How does a small protein hold on to the edge of a beta sheet? The exposed backbone needs hydrogen bond partners, while the charged, polar and oily side chains around it each need suitable neighbors. That is the problem posed by this site on a Phyllobacterium thioesterase, approached here with a 63-residue minibinder. All the structures and outcomes come from prediction, with nothing measured in a lab.

The target sequence is MPEGELYRSAPIAMEKEWIDYNGHLNMAYYNVVFDRGGDEFLAELGFGPTYAAQRRLTIYTAEVHICYVQEIHLDHLVTVTSQLIDFDGKRLHTYNEIIHVDGWVAATSEVLSLHVDMNGPKVVPFPEDVLPKLAFYRDAHAKLGIPARVGKSIGIRRK

The starting binder sequence is MVSAVFYEEDGFNNARLVIRSPLDEKKGEYRDVVIKVRTKVSKEKLKEVAKELIKQYKEKYFN

Predicted structure:
């Protein structure tokens, strides 16, 4: 991952079945786009199907805040940027944007996620071996600043 | 269990959706997924979107 850049997904094209009769991406399918892009970033952090298969550990969504900003059309091509805002021993706080290739923001998704033992299921600490990569991305992404939308109602509280 | 609250704030229509499912019923432990939405589209459209979001999260985590 280049220093000084947020994670950016591969380009995502709209699929016809996602489009409503007005030619716009159905609002419920923005979340499908976020998932597709967000899964790339989770894989970059070392999570996902292999992690789940090998360790029986996974990442679950606890809270998400979705803001719809601008309509997406069938002929649009987008990417998802992902920023690791913060983490602690068992939680991730991420911020994602769907960005049209011309540079405008279509929607935002702020997520609080939990690390879960699939055998419980229950929330458990991250293994120590994954923490260095989390710290690397959190610190690298912090250099880019905290988006104004972040932290209004989602976040990790420490005392 | 599913709950939904819809409200207007700062010229936006908002929803707060909670999907609760048991982790361990004997211990009274539950898992909540909280979904919050903010948009300029109508309240009627937001209610339709909320139903689909609930469906997506149930399929992802509770099937």
């Amino acid at each position: 991952m280049p220093e000084g850049e947020l994670y950016r997904s591969a380009p995502i094209a709209m699929e016809k079945e996602w489009i409503d009769y007005n030619g716009h991406l159905n609002m419920a399918y923005y979340n499908v786009v976020f998932d597709r892009g967000g899964d790339e970033f989770l894989a970059e952090l070392g999570f996902g199907p292999t992690y789940a298969a090998q360790r029986r550990l996974t990442i679950y969504t606890a809270e998400v805040h979705i803001c719809y900003v601008q309509e997406i059309h069938l002929d649009h091509l987008v990417t998802v940027t992902s920023q690791l805002i913060d983490f602690d021993g068992k939680r991730l706080h991420t911020y994602n944007e769907i960005i049209h290739v011309d540079g405008w923001v279509a929607a935002t998704s702020e997520v609080l996620s939990l690390h879960v033992d699939m055998n419980g299921p229950k929330v458990v600490p991250f293994p120590e071996d994954v923490l260095p990569k989390l710290a690397f991305y959190r610190d690298a992404h912090a250099k880019l600043g905290i988006p104004a939308r972040v932290g209004k109602s989602i976040g990790i509280r420490r005392k | 269990m599913v709950s939904a609250v819809f409200y207007e704030e700062d010229g936006f229509n908002n929803a707060r959706l909670v999907i609760r499912s048991p982790l361990d019923e004997k211990k009274g432990e539950y898992r909540d997924v909280v979904i919050k939405v903010r948009t300029k589209v109508s309240k009627e459209k937001l209610k339709e979107v909320a139903k689909e979001l609930i469906k997506q999260y149930k399929e992802k985590y509770f099937n």

The binder's third strand pairs with the target's strand from A62 to Y68, and its helix lies against helical target residues from M27 to D35. Every change is made in the binder and judged against the working design, the best one so far.

## Methionines at 36 and 53

Does K36->M + L53->M make a worse binder? Yes, predicted binding is far worse. Binder K36 forms a salt bridge with target E63, hydrogen bonds to S153 and packs against H65 and I154. Uncharged methionine keeps only the backbone pairing and the H65 contact. On the binder's helix, M53 touches target A28 instead of N31 and I66. Either change could be responsible.

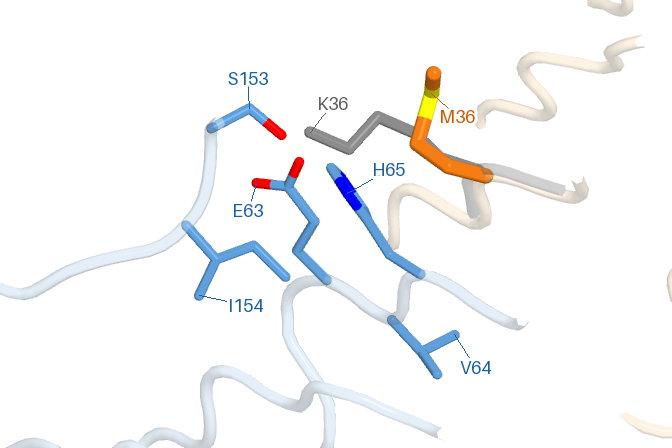
K36->M near target E63, H65, S153 and I154, with the old side chain gray, the new one orange and target residues blue. Only one of the repeated predictions is pictured each time, with dashes for its possible hydrogen bonds; only those that persist from model to model count as bonds in the text.

## Positions 45 and 60

Does K45->R + K60->L improve complementarity? No, predicted binding worsens sharply, and the model cannot place the binder reliably. In the working design, K45 rests on target M27 and K60 pairs with target D35. Leucine cannot make that salt bridge, a plausible cost, though the arginine may matter too.

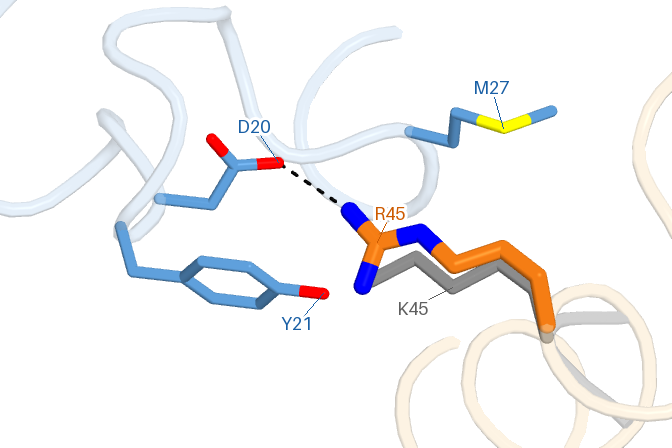
K45->R near target D20, Y21 and M27.

## Histidine at 36

Is K36->H expected to raise affinity? No, predicted affinity falls. Histidine keeps the backbone bonds and the contact with target H65, but loses E63, S153 and I154. Being shorter and mostly uncharged, it probably cannot replace lysine's long reach to an acid.

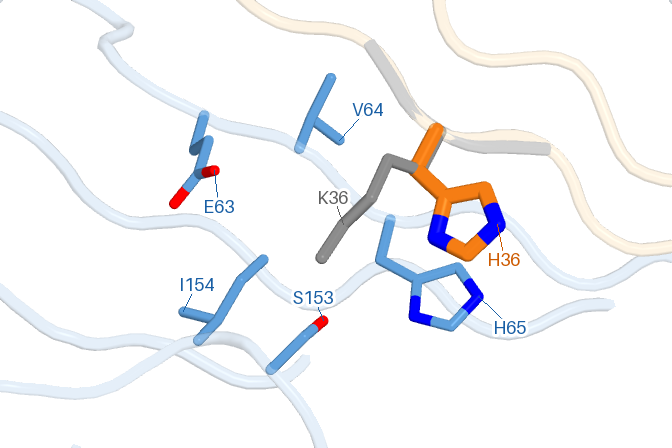
K36->H near target E63, H65, S153 and I154.

## Lysine at 53

Is L53->K likely to harm binding? Yes, the predicted harm is large, with no dependable bound arrangement. Binder L53 sits against target N31 and I66, and putting a charge into that packed spot is probably costly.

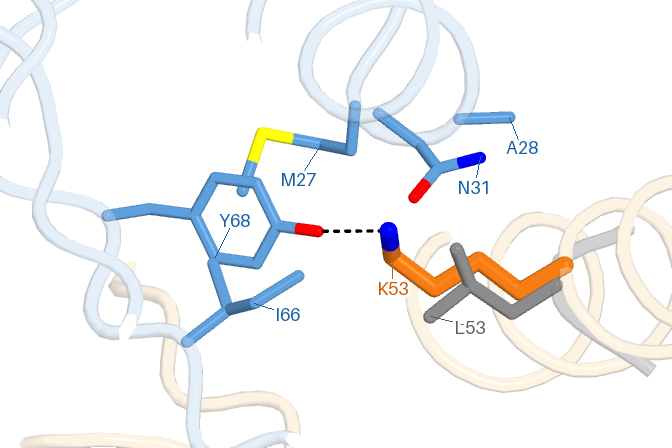
L53->K near target A28, N31, I66 and Y68.

## Isoleucine at 34

What is the verdict on V34->I? It is predicted to be about neutral, so valine stays. Both residues pair their backbone with target A62 and V64 and lean on E63. The extra carbon finds no new partner.

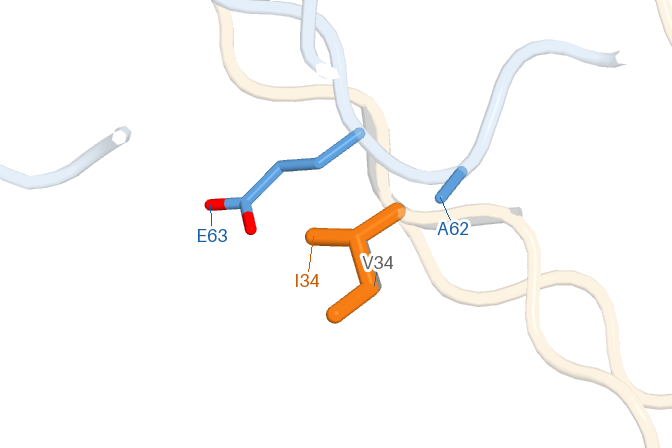
V34->I beside target A62 and E63.

## Leucine at 33

Does V33->L make a worse binder? No, it is predicted to bind better. On the pairing strand, valine only grazes target T61 and A62, whereas the longer leucine settles against T61. That closer fit seems to outweigh the loss of binder Y61's hydrogen bond to the T61 backbone. The working design now carries L33.

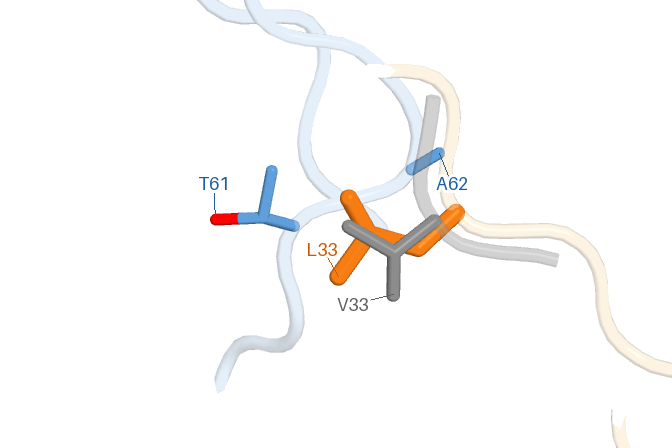
V33->L beside target T61 and A62.

## Positions 38 and 60

Does R38->M + K60->R improve the fit? No, predicted binding worsens. Binder M38 keeps arginine's backbone bonds to target I66 and Y68 and its contact with C67, while R60 bridges to target D39 as well as D35. These contacts do not explain the decline, and an added salt bridge evidently guarantees nothing.

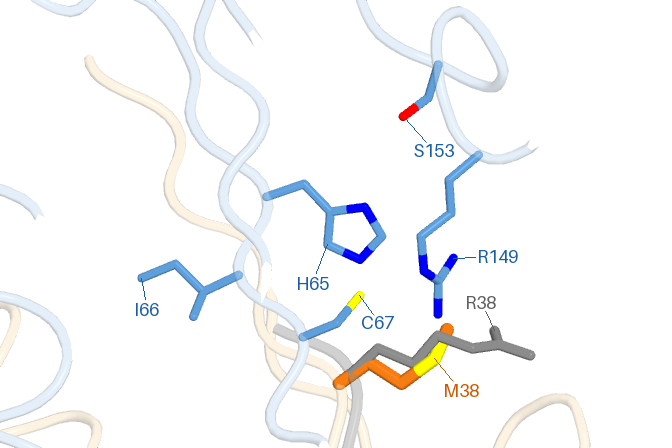
R38->M near target H65, C67, R149 and S153.

## Positions 36 and 38

Does K36->H + R38->E gain affinity? No, the prediction is for weaker binding. Binder E38 adds a hydrogen bond to target H65, but H36 again lets go of E63 and I154. The new bond apparently does not compensate.

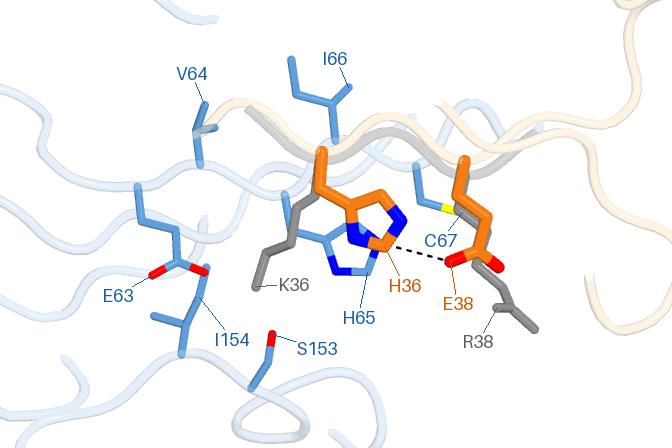
K36->H + R38->E near target E63, H65, C67 and I154.

## Positions 31 and 38

Is R31->L + R38->E likely to be harmful? Yes, it is predicted to weaken binding. Binder L31 still touches target Y60, and E38 preserves the strand pairing. Although binder Y61 regains its bond to the target's T61 backbone, the unchanged K36 loses its salt bridge to target E63, which may contribute.

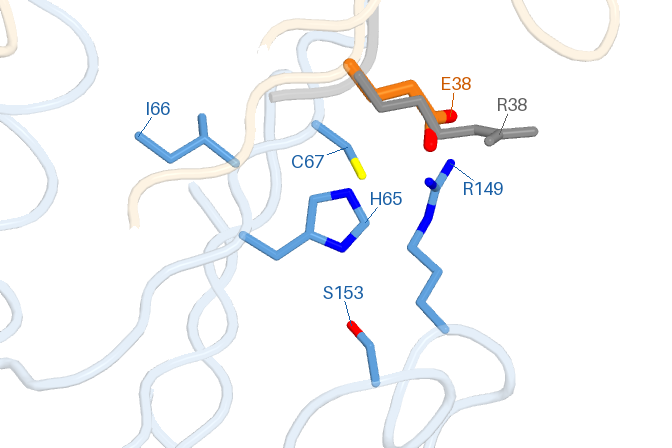
R38->E near target H65, C67, R149 and S153.

## Positions 32 and 36

How does D32->E + K36->H fare? It is predicted to be strongly detrimental. Either acid at binder position 32 merely brushes target A62. H36 gives up target E63 and I154, while binder R38 slips off C67 and L53 off I66. The histidine is the likelier cause, though this pair cannot settle it.

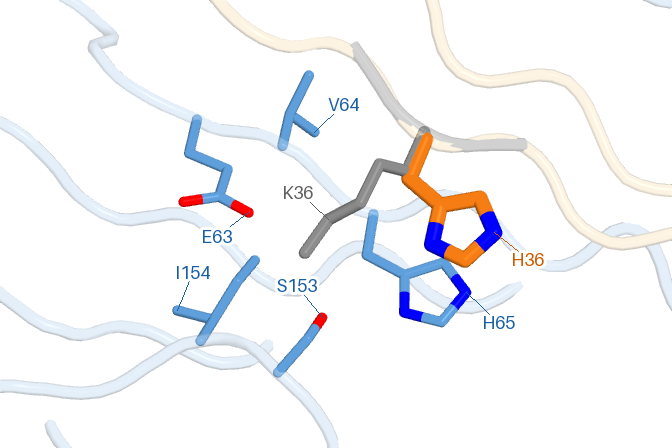
K36->H near target E63, H65, S153 and I154.

## Histidine at 36 with L33

Does K36->H alone make the working design a worse binder? Yes, far worse in the prediction. The contacts with target E63 and I154 disappear again, as does binder L53's contact with I66. A large drop therefore needs no change at position 32.

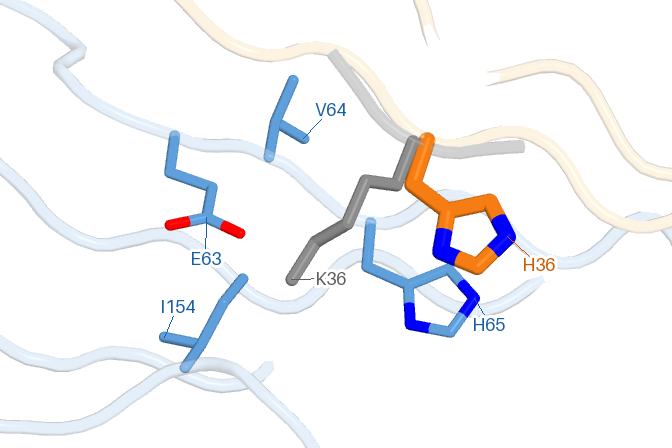
K36->H near target E63, V64, H65 and I154.

## Tryptophan at 7, leucine at 9

Does Y7->W + E9->L improve complementarity? No, predicted binding worsens greatly. Both positions lie on the binder's first strand and have no consistent contact with the target, before or after. Yet binder L33 loses its packing against target T61, and K36 its packing against E63, suggesting an indirect effect through the binder's sheet.

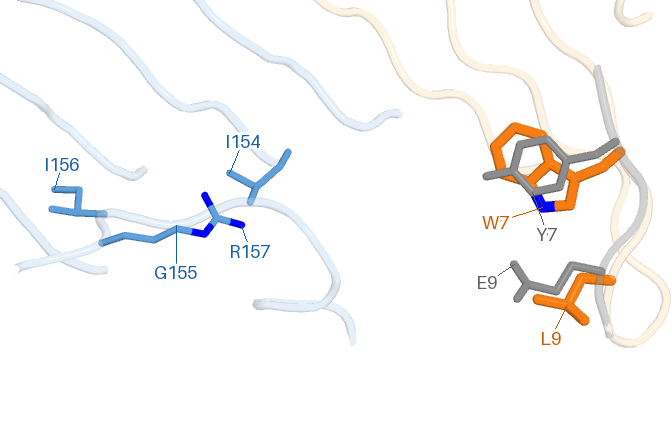
Y7->W + E9->L with target I154, G155, I156 and R157.

## Serine at 7, aspartate at 9

Is Y7->S + E9->D expected to gain affinity? No, predicted affinity declines. The smaller residues also make no lasting target contact, and binder R38 loses touch with target C67. That explains little, though serine and aspartate generally support strands less well than the residues they replace.

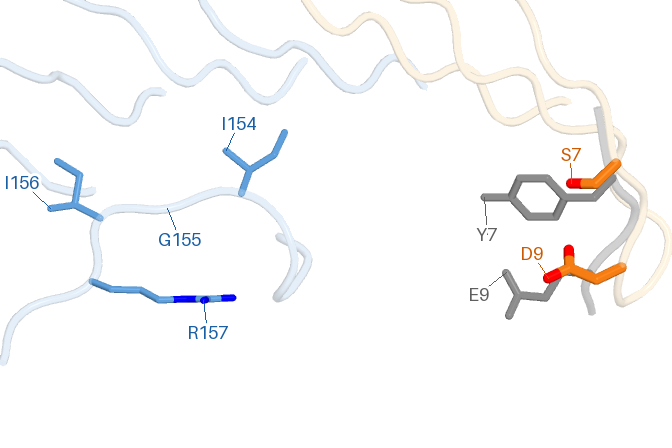
Y7->S + E9->D with target I154, G155, I156 and R157.

## Glutamate at 38

Is R38->E by itself likely to do harm? Yes, modelled binding is worse. The backbone bonds and the contact with target C67 survive, but binder K36 stops packing against target E63. Every design that replaces R38 has fared worse, so its positive charge may help in a way the direct contacts do not reveal.

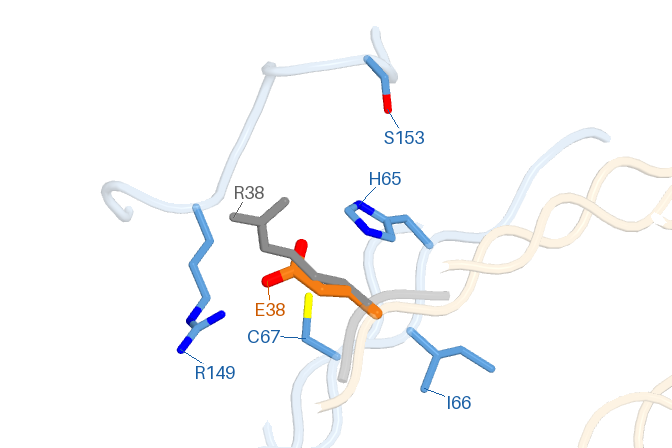
R38->E near target H65, I66, C67 and R149.

## Positions 53 and 57

What is the verdict on L53->D + Y57->L? It is predicted to be very damaging, leaving the binder's placement uncertain. In the working design, L53 packs against target N31 and I66, while Y57 hydrogen bonds to N31 and touches V64. The pair puts a charge at the first position and removes a ring and hydroxyl from the second, and both could hurt.

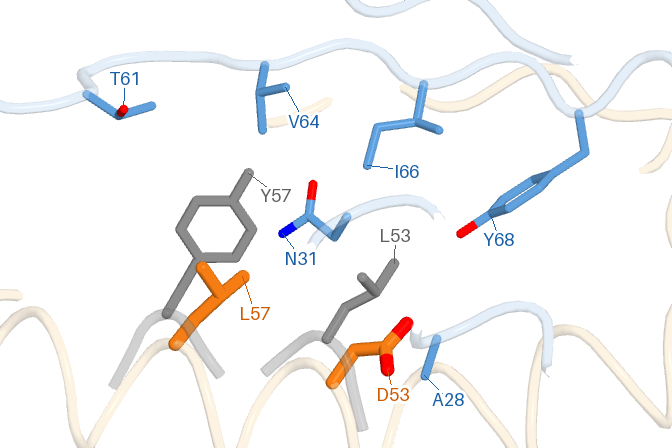
L53->D + Y57->L, overlaid on the working design's pose, near target N31, T61, V64 and I66.

## Positions 34 and 56

Does V34->L + Q56->N make a worse binder? Yes, according to the prediction. Binder L34 keeps valine's contacts. On the helix, the shorter N56 still bonds to target A28's backbone but no longer reaches N31. Binder K36 also loses its salt bridge to target E63, and new packing elsewhere apparently falls short. The two changes cannot be judged separately.

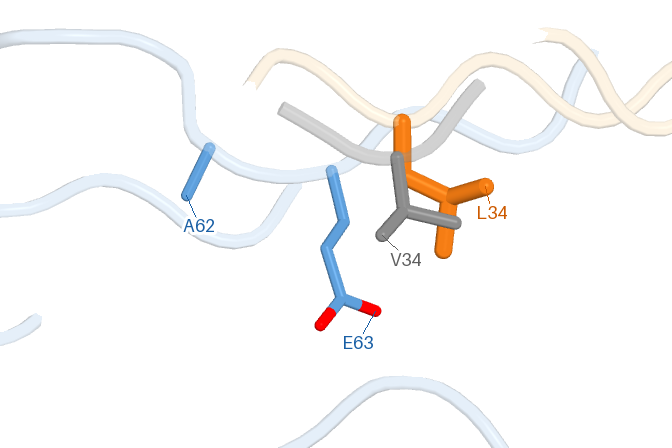
V34->L beside target A62 and E63.

## Threonine at 34

Does V34->T improve the fit? No, predicted binding is about the same, and valine stays. Threonine has valine's branched shape and keeps its contacts with target A62, E63 and V64, although binder K36 stops packing against E63. The position seems to tolerate some polarity.

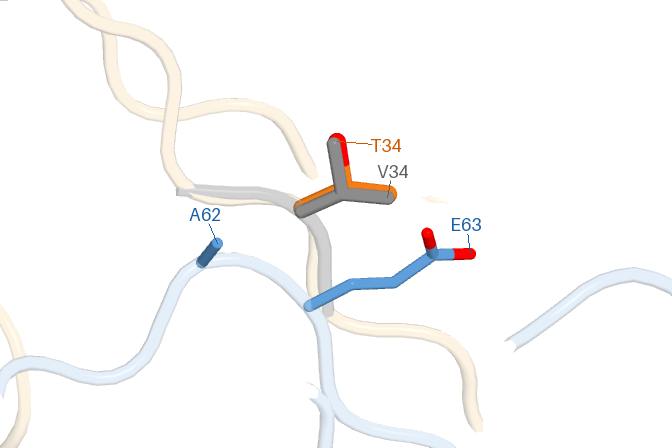
V34->T beside target A62 and E63.

## Positions 34 and 39

Is V34->I + T39->A expected to raise affinity? Yes, predicted affinity improves, and both changes are kept. Binder I34 makes the same contacts as valine. At the strand's end, A39 stays against target Y68 but leaves M27, and binder Y61 recovers its bond to the target's T61 backbone. V34->I was about neutral earlier, which hints at a role for alanine, but T39->A is never tested alone.

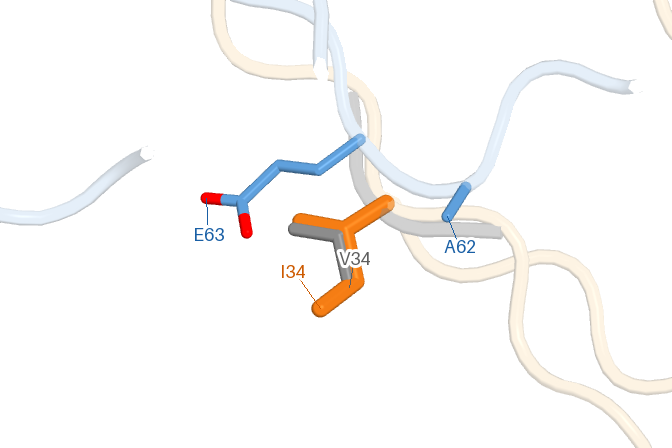
V34->I beside target A62 and E63.

## What the target wants

The best design carries V33->L + V34->I + T39->A. It is predicted to bind far better than the starting binder, and its interface is modelled with confidence.

Its sequence is MVSAVFYEEDGFNNARLVIRSPLDEKKGEYRDLIIKVRAKVSKEKLKEVAKELIKQYKEKYFN

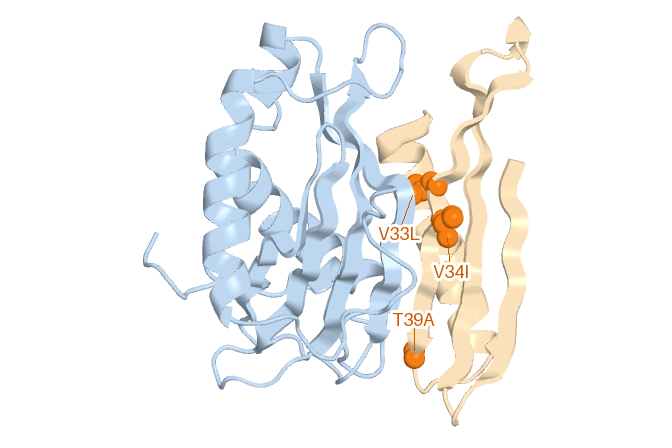
The final complex, with the target pale blue, the binder pale orange and the side chains that differ from the start as orange spheres.

The predictions favor a binder that extends the target's sheet, with positions 34, 36 and 38 pairing their backbones along target A62 to Y68. On that strand, they favor leucine at 33 against target T61, lysine at 36 reaching target E63 and I154, and arginine at 38 beside target C67. Position 34 accepts valine, isoleucine or threonine, and alanine at 39 suits target Y68 when accompanied by I34.

On the binder's helix, the favored design keeps an oily L53 against target I66, Q56 and Y57 bonding to target N31, and K60 paired with target D35. The evidence for those last three comes only from combined changes.

The predictions argue most clearly against histidine at 36, glutamate at 38 and a charge at 53. They also caution against altering binder Y7 and E9 together, even though neither holds a steady contact with the target.